The starting design is an 80-residue, four-helix minibinder modelled against a BP74 N-terminal domain-containing protein from Desulfurococcaceae.

Target sequence: MDLYGRLTRDPTGCSTLRHRLAVFPTVLTASLILAYGYVSWQSPREVSGWLFTVDVNGERFKVLVKDPELAGVFRSMLRGERGGVVTGELRAGDGGFNKPWRWHLDPDTVHVADLTIELCDGMPSFVEAELEYWLNVVKRYCPWSGRVVAEEPWYDP

Starting design: QEAEDLLGEYGEIKLNASEEQKQELGEILRQIRFRPGVGREERLEWFRRIAKVAEEAETDPDKFEELKELIEEMVRFYNQ

Modelled complex:
């Protein structure tokens, strides 16, 4: 039993150099972690959807498509291989993709119809000029003269 | 009423037609020019007429030509 041999005195003269010995390796490690994190964030982002441009007799608007099968339909229209009427429910605001218009088609409601009522046909500028009527009475936009003319990848903000 | 049932919730008609027939109708629709002053009720009446002929065309292929002619008449009306 070594109880008497235990030191109860405080080592008041001990050096504090241990803090300085750890500083340089810690800074190097933190720098490598930050550099690794930055490089990892440069990885290519996954496409979140596709942004199609629709031309309506010289006025253009954008349609966000998130469903790959619907994007295939829009691509067929872009190539001139499919007809139909791009349609969807109107929402206020540009939706983050439809500047300069103060409206957009709700991406969850977009589809291509065979025929539609003429009530929802019109120019993008008609929707813009009478926006409260379109949002609250018509509620949909279905441009009969619409043509898909462009596609670009979309990345969520 | 039955025409509204065919149109569904959104004022759309699903055609029992070939892709070539649908493209032909689409070219007719693209002839429209926008006319200020045509009211909601008048647009609904045209749509109801077309929906009725489209319903008949589902079971009678000869009715497709009548559908096409009616759509042409509607476009001419809007273009006046």
């Amino acid at each position: 039993m070594d109880l008497y041999g235990r030191l109860t005195r405080d080592p008041t003269g001990c050096s504090t150099l241990r803090h300085r010995l750890a500083v340089f390796p810690t800074v190097l490690t933190a720098s490598l972690i930050l550099a690794y994190g930055y490089v990892s964030w440069q990885s290519p982002r996954e496409v979140s959807g596709w942004l199609f441009t629709v031309d309506v007799n010289g006025e253009r608007f954008k349609v966000l498509v998130k469903d790959p099968e619907l994007a295939g339909v829009f691509r067929s229209m872009l190539r001139g291989e499919r007809g139909g009427v791009v349609t969807g429910e109107l929402r206020a605001g540009d939706g983050g993709f439809n500047k300069p218009w103060r409206w957009h088609l709700d991406p969850d409601t977009v589809h291509v119809a065979d025929l539609t009522i003429e009530l929802c046909d019109g120019m993008p500028s008609f929707v813009e000029a009478e926006l409260e009527y379109w949002l609250n009475v018509v509620k949909r936009y279905c441009p009969w003269s619409g043509r898909v003319v462009a596609e670009e990848p979309w990345y969520d903000p | 009423q039955e025409a509204e049932d065919l149109l569904g919730e959104y004022g759309e008609i699903k055609l029992n037609a070939s892709e070539e027939q649908k493209q032909e109708l689409g070219e007719i629709l693209r002839q429209i020019r926008f006319r200020p002053g045509v009211g909601r009720e008048e647009r609904l009446e045209w749509f109801r007429r077309i929906a009725k002929v489209a319903e008949e065309a589902e079971t009678d292929p000869d009715k497709f030509e009548e559908l096409k002619e009616l759509i042409e008449e509607m476009v001419r009306f809007y273009n006046q």

The loop after the binder's first helix runs along target residues Asp114 to Ile117, with binder Gly11 and Ile13 hydrogen bonding to their backbone. Binder Leu29, Ile32 and Met74 gather around target Trp144, while helices 3 and 4 reach target Glu118. Salt bridges join binder Glu12, Lys22 and Arg43 to target Arg140, Asp114 and Glu118, respectively.

All structures and outcomes here are computed, and none has been confirmed by experiment. Each design is compared with the parent sequence, the best one at that point. Replacements are always in the binder, and target residues are labelled as such.

## Design 1: Leu15Lys

Leu15, in the first loop, rests against target Asp114 and Leu115, and its backbone hydrogen bonds to that aspartate. Lysine here scores far below the parent sequence. No reliable binding pose emerges, so the new contacts are unknown. A positive charge beside an aspartate apparently cannot make up for leucine's nonpolar packing.

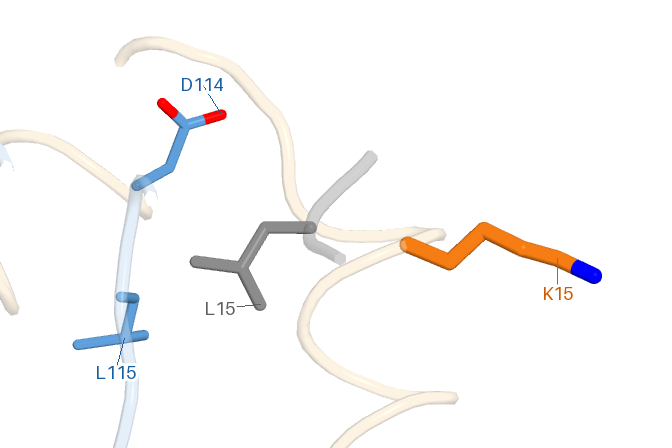
Leu15Lys beside target Asp114 and Leu115, with the old side chain gray, the new one orange and target residues blue. Only one of the repeated predictions is pictured each time, with dashes for its possible hydrogen bonds; only those that persist from model to model count as bonds in the text.

## Design 2: Glu12Lys

In the same loop, Glu12 hydrogen bonds to target His111, touches target Ala113 and pairs with target Arg140. Reversing its charge is predicted to be very damaging. The binder can no longer be placed with confidence, plausibly because lysine repels the arginine and cannot accept a hydrogen bond as glutamate does.

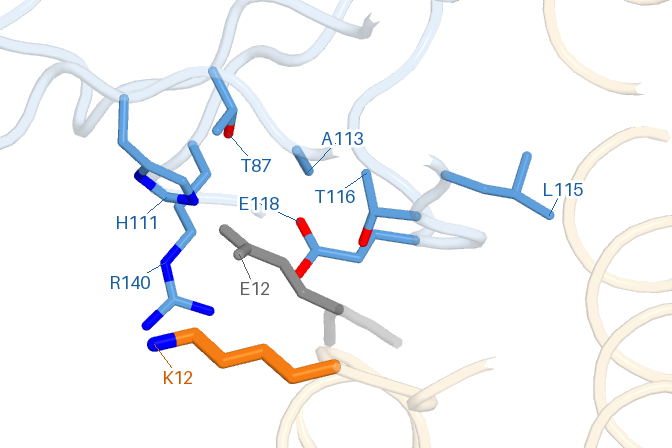
Glu12Lys with target His111, Ala113 and Arg140.

## Design 3: Glu12Trp/Leu15Trp

Large aromatic rings replace both Glu12, the partner of target His111 and Arg140, and Leu15, which lies on target Asp114 and Leu115. The pair ranks far lower than the parent sequence. It yields no trustworthy pose. The loop may lack room for tryptophan, though the two effects cannot be separated.

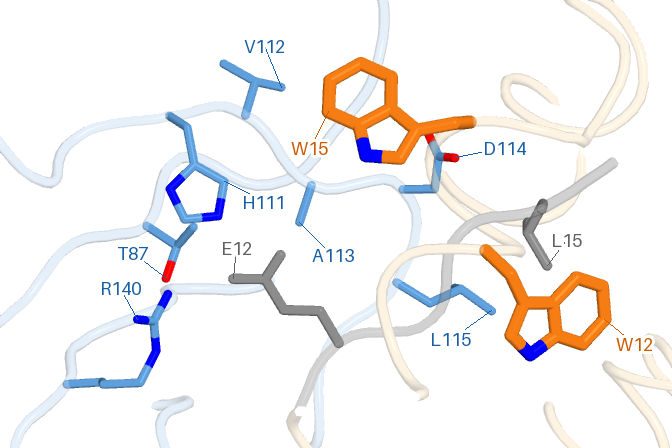
Glu12Trp/Leu15Trp laid onto the earlier pose, near target His111, Asp114, Leu115 and Arg140.

## Design 4: Met74Arg

Met74, on helix 4, leans against target Trp144. Arginine is computed to be favorable, and this design becomes the parent sequence. Arg74 trades the tryptophan contact for a salt bridge with target Glu118, suggesting that this acidic spot rewards a long, positive side chain. Elsewhere, binder Ile32 and Arg35 gain hydrogen bonds to target Asn57, while Phe34 loses some packing.

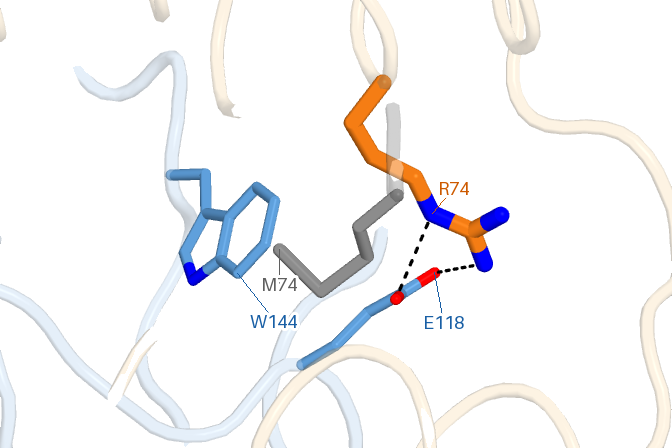
Met74Arg with target Glu118 and Trp144.

## Design 5: Arg43Tyr

Arg43, on helix 3, lies across target Glu118 and Leu119 and hydrogen bonds to the glutamate's backbone. The change to tyrosine is expected to hurt. The ring still touches both residues but makes no such bond, so the cost probably comes from losing arginine's hydrogen bonding or its charge near an acidic surface.

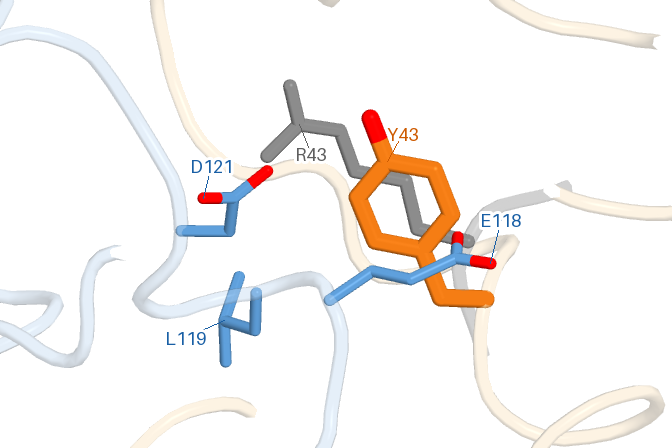
Arg43Tyr with target Glu118, Leu119 and Asp121.

## Design 6: Glu4Ala/Glu12Pro

Glu4, on helix 1, has no consistent partner, whereas Glu12 engages target His111, Ala113 and Arg140. Together these replacements are computed to be strongly unfavorable. Ala4 only grazes target Val137, and Pro12 touches target His111 with neither the hydrogen bond nor the salt bridge. Position 12 is the likelier cause, given Design 2, but it is not isolated here.

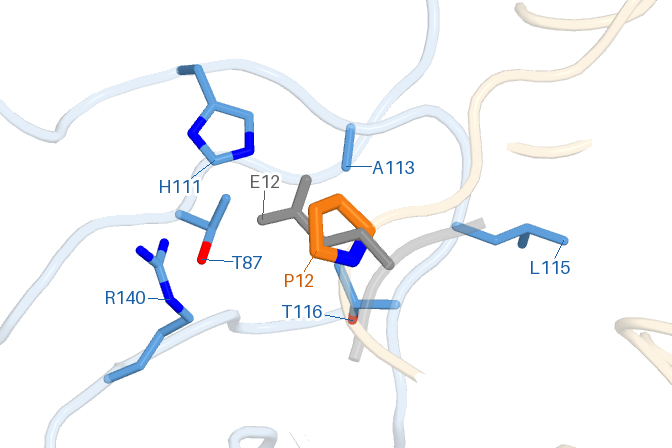
Glu12Pro with target His111, Ala113 and Arg140.

## Design 7: Lys22Arg/Arg74Asn

Both original residues form salt bridges, Lys22 from helix 2 to target Asp114 and Arg74 to target Glu118. This design scores far below the parent sequence. Arg22 keeps its bridge, while Asn74 offers the glutamate a neutral hydrogen bond and touches target Trp144. Binder Arg35 also loses contacts. The missing charge at position 74 is a plausible explanation, although Arg22 may contribute.

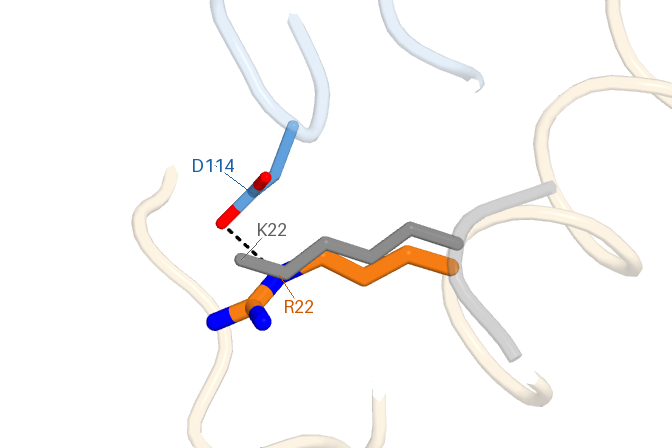
Lys22Arg with target Asp114.

## Design 8: Leu7Ile

From helix 1, Leu7 meets target Ile117, Leu119 and Val138, and its backbone bonds to target Arg140. Isoleucine is predicted to be tolerated, with no real gain, and is not kept. Of those partners, Ile7 retains only target Leu119. The contacts do not explain why the losses cost so little.

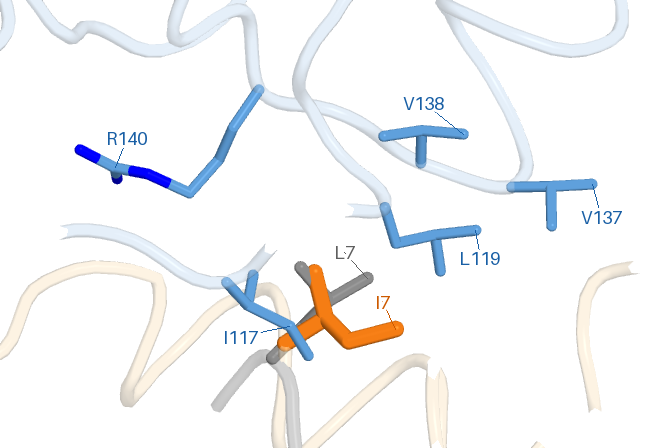
Leu7Ile with target Ile117, Leu119, Val138 and Arg140.

## Design 9: Ile32Lys

Ile32, in the loop after helix 2, sits against target Trp144 and bonds through its backbone to target Asn57. Lysine is predicted to be advantageous and joins Arg74 in the parent sequence. Lys32 preserves both contacts, adding a salt bridge to target Asp121 and a backbone hydrogen bond to target Ser145. Its hydrocarbon stem probably stands in for isoleucine while its tip reaches the acid. Binder Arg35 gives up its own bridge to that aspartate, and Phe34 regains its packing on target Asp121, Gly122 and Met123.

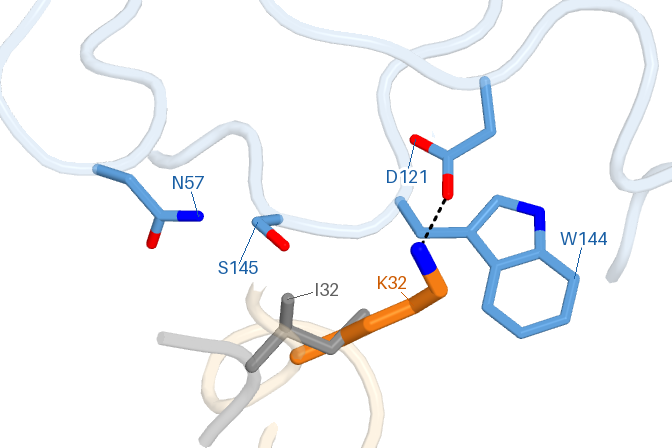
Ile32Lys with target Asn57, Asp121, Trp144 and Ser145.

## Design 10: Leu7Ile

With Lys32 in place, Leu7 contacts target Ile117, Cys120 and Val138. The isoleucine version ranks level with the parent sequence, which stays unchanged. Ile7 touches only target Ile117, suggesting that the exact packing of this side chain matters little in this setting.

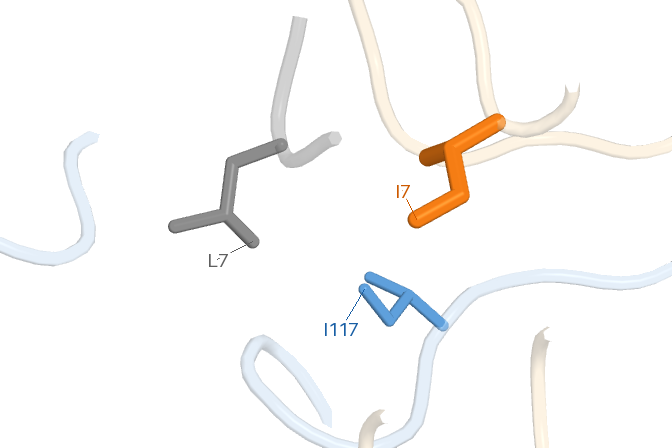
Leu7Ile near target Ile117, with the earlier binder laid onto the new pose.

## Design 11: Gly11Leu/Arg43Asn

Gly11 pairs with the backbone of target Ile117, and Arg43 covers target Glu118 and Leu119. Replacing both is expected to hurt badly. Leu11 keeps the backbone bond and adds packing on the same isoleucine, whereas the shorter Asn43 loses the glutamate. Removing Arg43 may be the main cost, in line with Design 5, but leucine could also strain the loop.

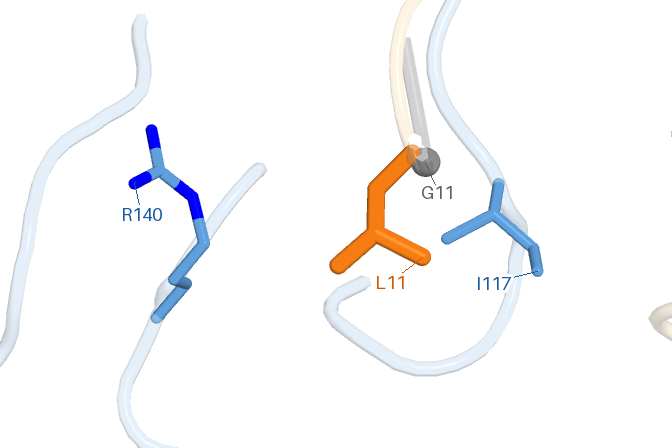
Gly11Leu with target Ile117 and Arg140.

## Design 12: Gly11Pro/Ile71Val

Proline replaces the glycine bonded to target Ile117, and valine shortens Ile71, which reaches target Leu115 from helix 4. The result is computed to be about neutral, and neither replacement is retained. Pro11 maintains the backbone bond, presumably through its carbonyl. Val71 merely brushes target Leu115, but binder Leu29 now touches that leucine and may compensate.

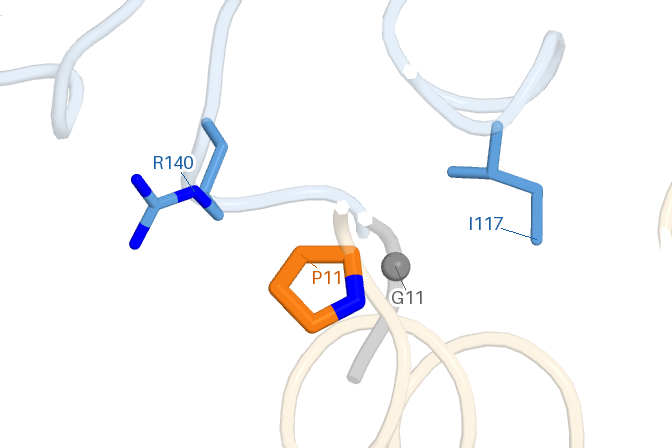
Gly11Pro with target Ile117 and Arg140.

## Design 13: Leu15Asp

Leu15 still lies against target Asp114 and Leu115, with its backbone bonded to the former. Aspartate ranks far lower. Those contacts disappear, and Asp15 sits close to the negative charge of target Asp114. Since lysine also fares poorly here, lost nonpolar packing is the likely common cause, with repulsion an added burden.

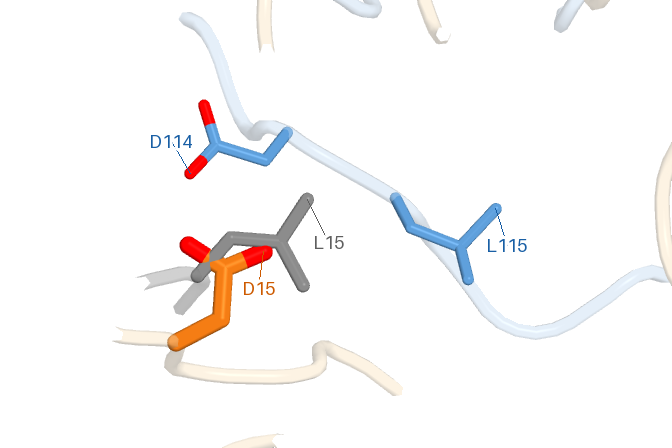
Leu15Asp with target Asp114 and Leu115.

## Design 14: Leu7Ile/Phe47Ala

Leu7 touches target Ile117, Cys120 and Val138, while Phe47, on helix 3, covers target Thr116 and Ile117. This design scores above the parent sequence, and both replacements are carried forward. Ile7 now meets target Leu119, Val138 and Arg140, and Ala47 meets target Ile117 and Leu119. Binder Tyr10 takes over the backbone bond to target Ile117 from Gly11, Leu6 gains contact with target Leu119, and Glu12 loses its salt bridge.

Leu7Ile alone is neutral on the same parent sequence, so the gain appears to need Phe47Ala, by itself or in combination. Removing the phenyl ring may let helix 1 settle differently on the target.

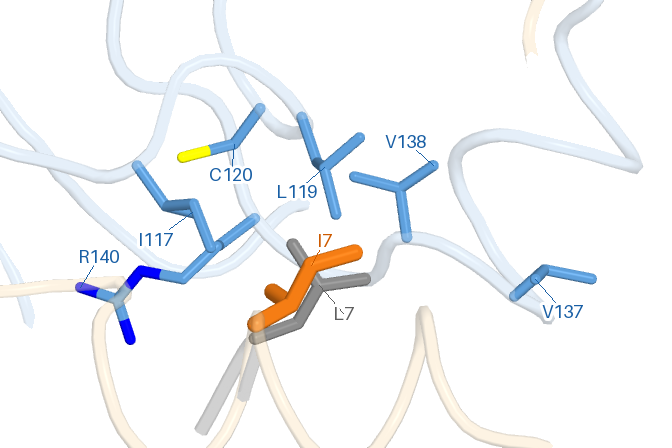
Leu7Ile with target Ile117, Leu119, Cys120, Val138 and Arg140.

## Design 15: Lys14Asn/Ala47His

Lys14, in the first loop, only skims target Asp114, and Ala47 contacts target Ile117 and Leu119. The pair is expected neither to help nor to hurt, and is not adopted. Asn14 stays peripheral, His47 touches target Ile117, and the backbone bond to that residue returns from Tyr10 to Gly11. Position 47 apparently need not be as small as alanine.

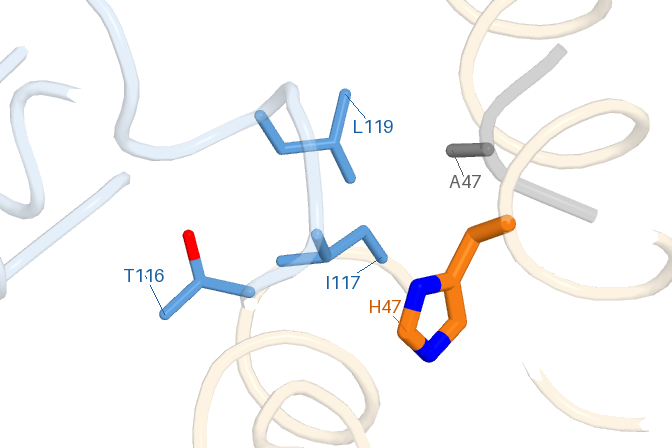
Ala47His with target Thr116, Ile117 and Leu119.

## Design 16: Ile71Phe

Ile71 now rests on both target Leu115 and Trp144. Phenylalanine is computed to be unfavorable. It reaches the same partners, but binder Ile13 loses its backbone bond to target Asp114, and Glu12 slips off target His111. The bulkier ring may displace the first loop.

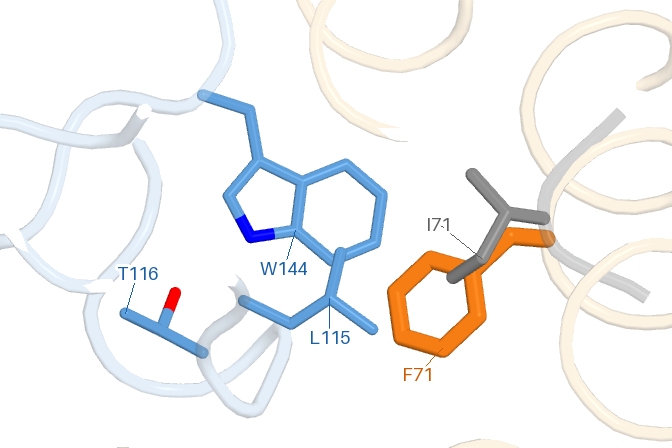
Ile71Phe with target Leu115, Thr116 and Trp144.

## Design 17: Leu6Val/Leu15Ala

Two leucines are trimmed: Leu6, which touches target Ile117 and Leu119 from helix 1, and Leu15, which contacts target Asp114. The combination is predicted to be damaging. Val6 keeps both partners, whereas Ala15 has no lasting contact. That fits a need for leucine's packing at position 15, though a share for Val6 cannot be excluded.

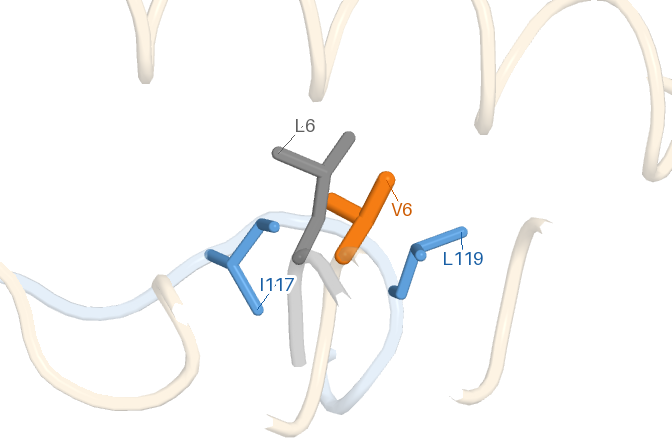
Leu6Val with target Ile117 and Leu119.

## Design 18: Ile13Met

In the first loop, Ile13 pairs with the backbone of target Asp114 and Leu115 and nestles against target Leu115 and Thr116. Methionine scores about the same, so isoleucine stays. Met13 keeps the packing and the bond to the leucine but drops the bond to the aspartate. Another nonpolar side chain of similar size seems sufficient.

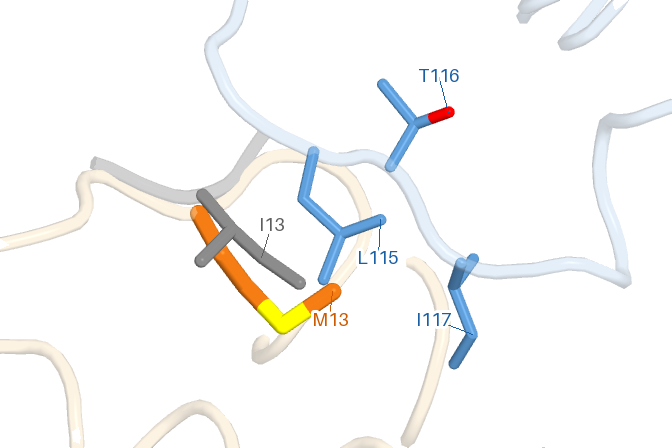
Ile13Met with target Leu115, Thr116 and Ile117.

## Design 19: Tyr78Phe

Tyr78, on helix 4, lies against target Glu118 and hydrogen bonds to it. Removing the hydroxyl is predicted to be tolerated without benefit, leaving the parent sequence as it is. Phe78 retains the packing, and binder Lys32 gains a salt bridge to the same glutamate, which may offset the lost bond.

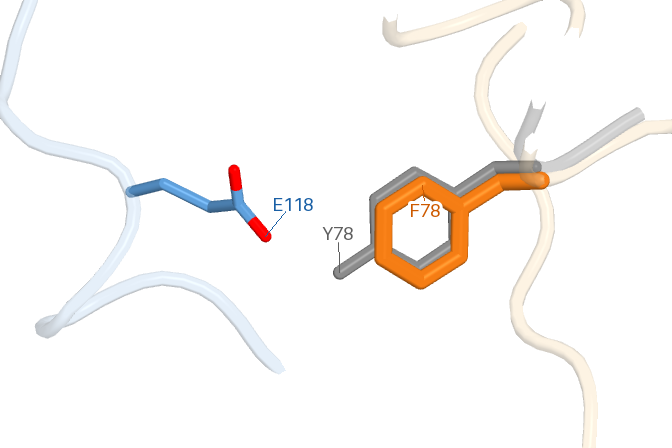
Tyr78Phe with target Glu118.

## The resulting design and what the target favors

The best overall is Design 14, which carries Leu7Ile/Ile32Lys/Phe47Ala/Met74Arg. It ranks far higher than the starting design, and its interface is predicted with confidence.

Final sequence: QEAEDLIGEYGEIKLNASEEQKQELGEILRQKRFRPGVGREERLEWARRIAKVAEEAETDPDKFEELKELIEERVRFYNQ

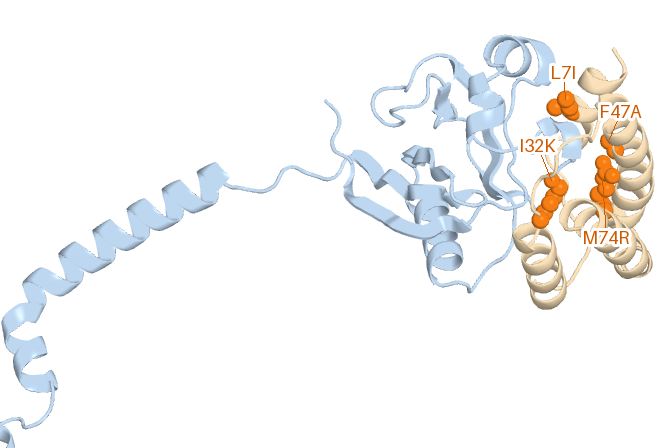
The whole final complex, with the target pale blue, the binder pale orange and side chains that differ from the start as orange spheres.

The predictions favor a binder whose backbone pairs with target Asp114 to Ile117, supported by glutamate at position 12, a medium-sized nonpolar residue at 13 and leucine at 15. Every design that replaces Glu12 or Leu15 ranks lower. The final design lacks the Glu12 salt bridge, so that residue's fit against target His111 and Ala113 may matter too.

They also favor long, positive side chains facing target Glu118 and Asp121, namely Lys32, Arg43 and Arg74. Nonpolar residues at binder positions 6, 7, 29 and 71 cover target Leu115, Ile117, Leu119 and Trp144, and alanine is preferred to phenylalanine at 47 when Ile7 is present. Positions 7, 13 and 78 accept conservative replacements.

The changes to avoid, by these predictions, are charged residues at 15, charge reversal at 12, neutral replacements for the arginines at 43 and 74, and a bulky ring at 71.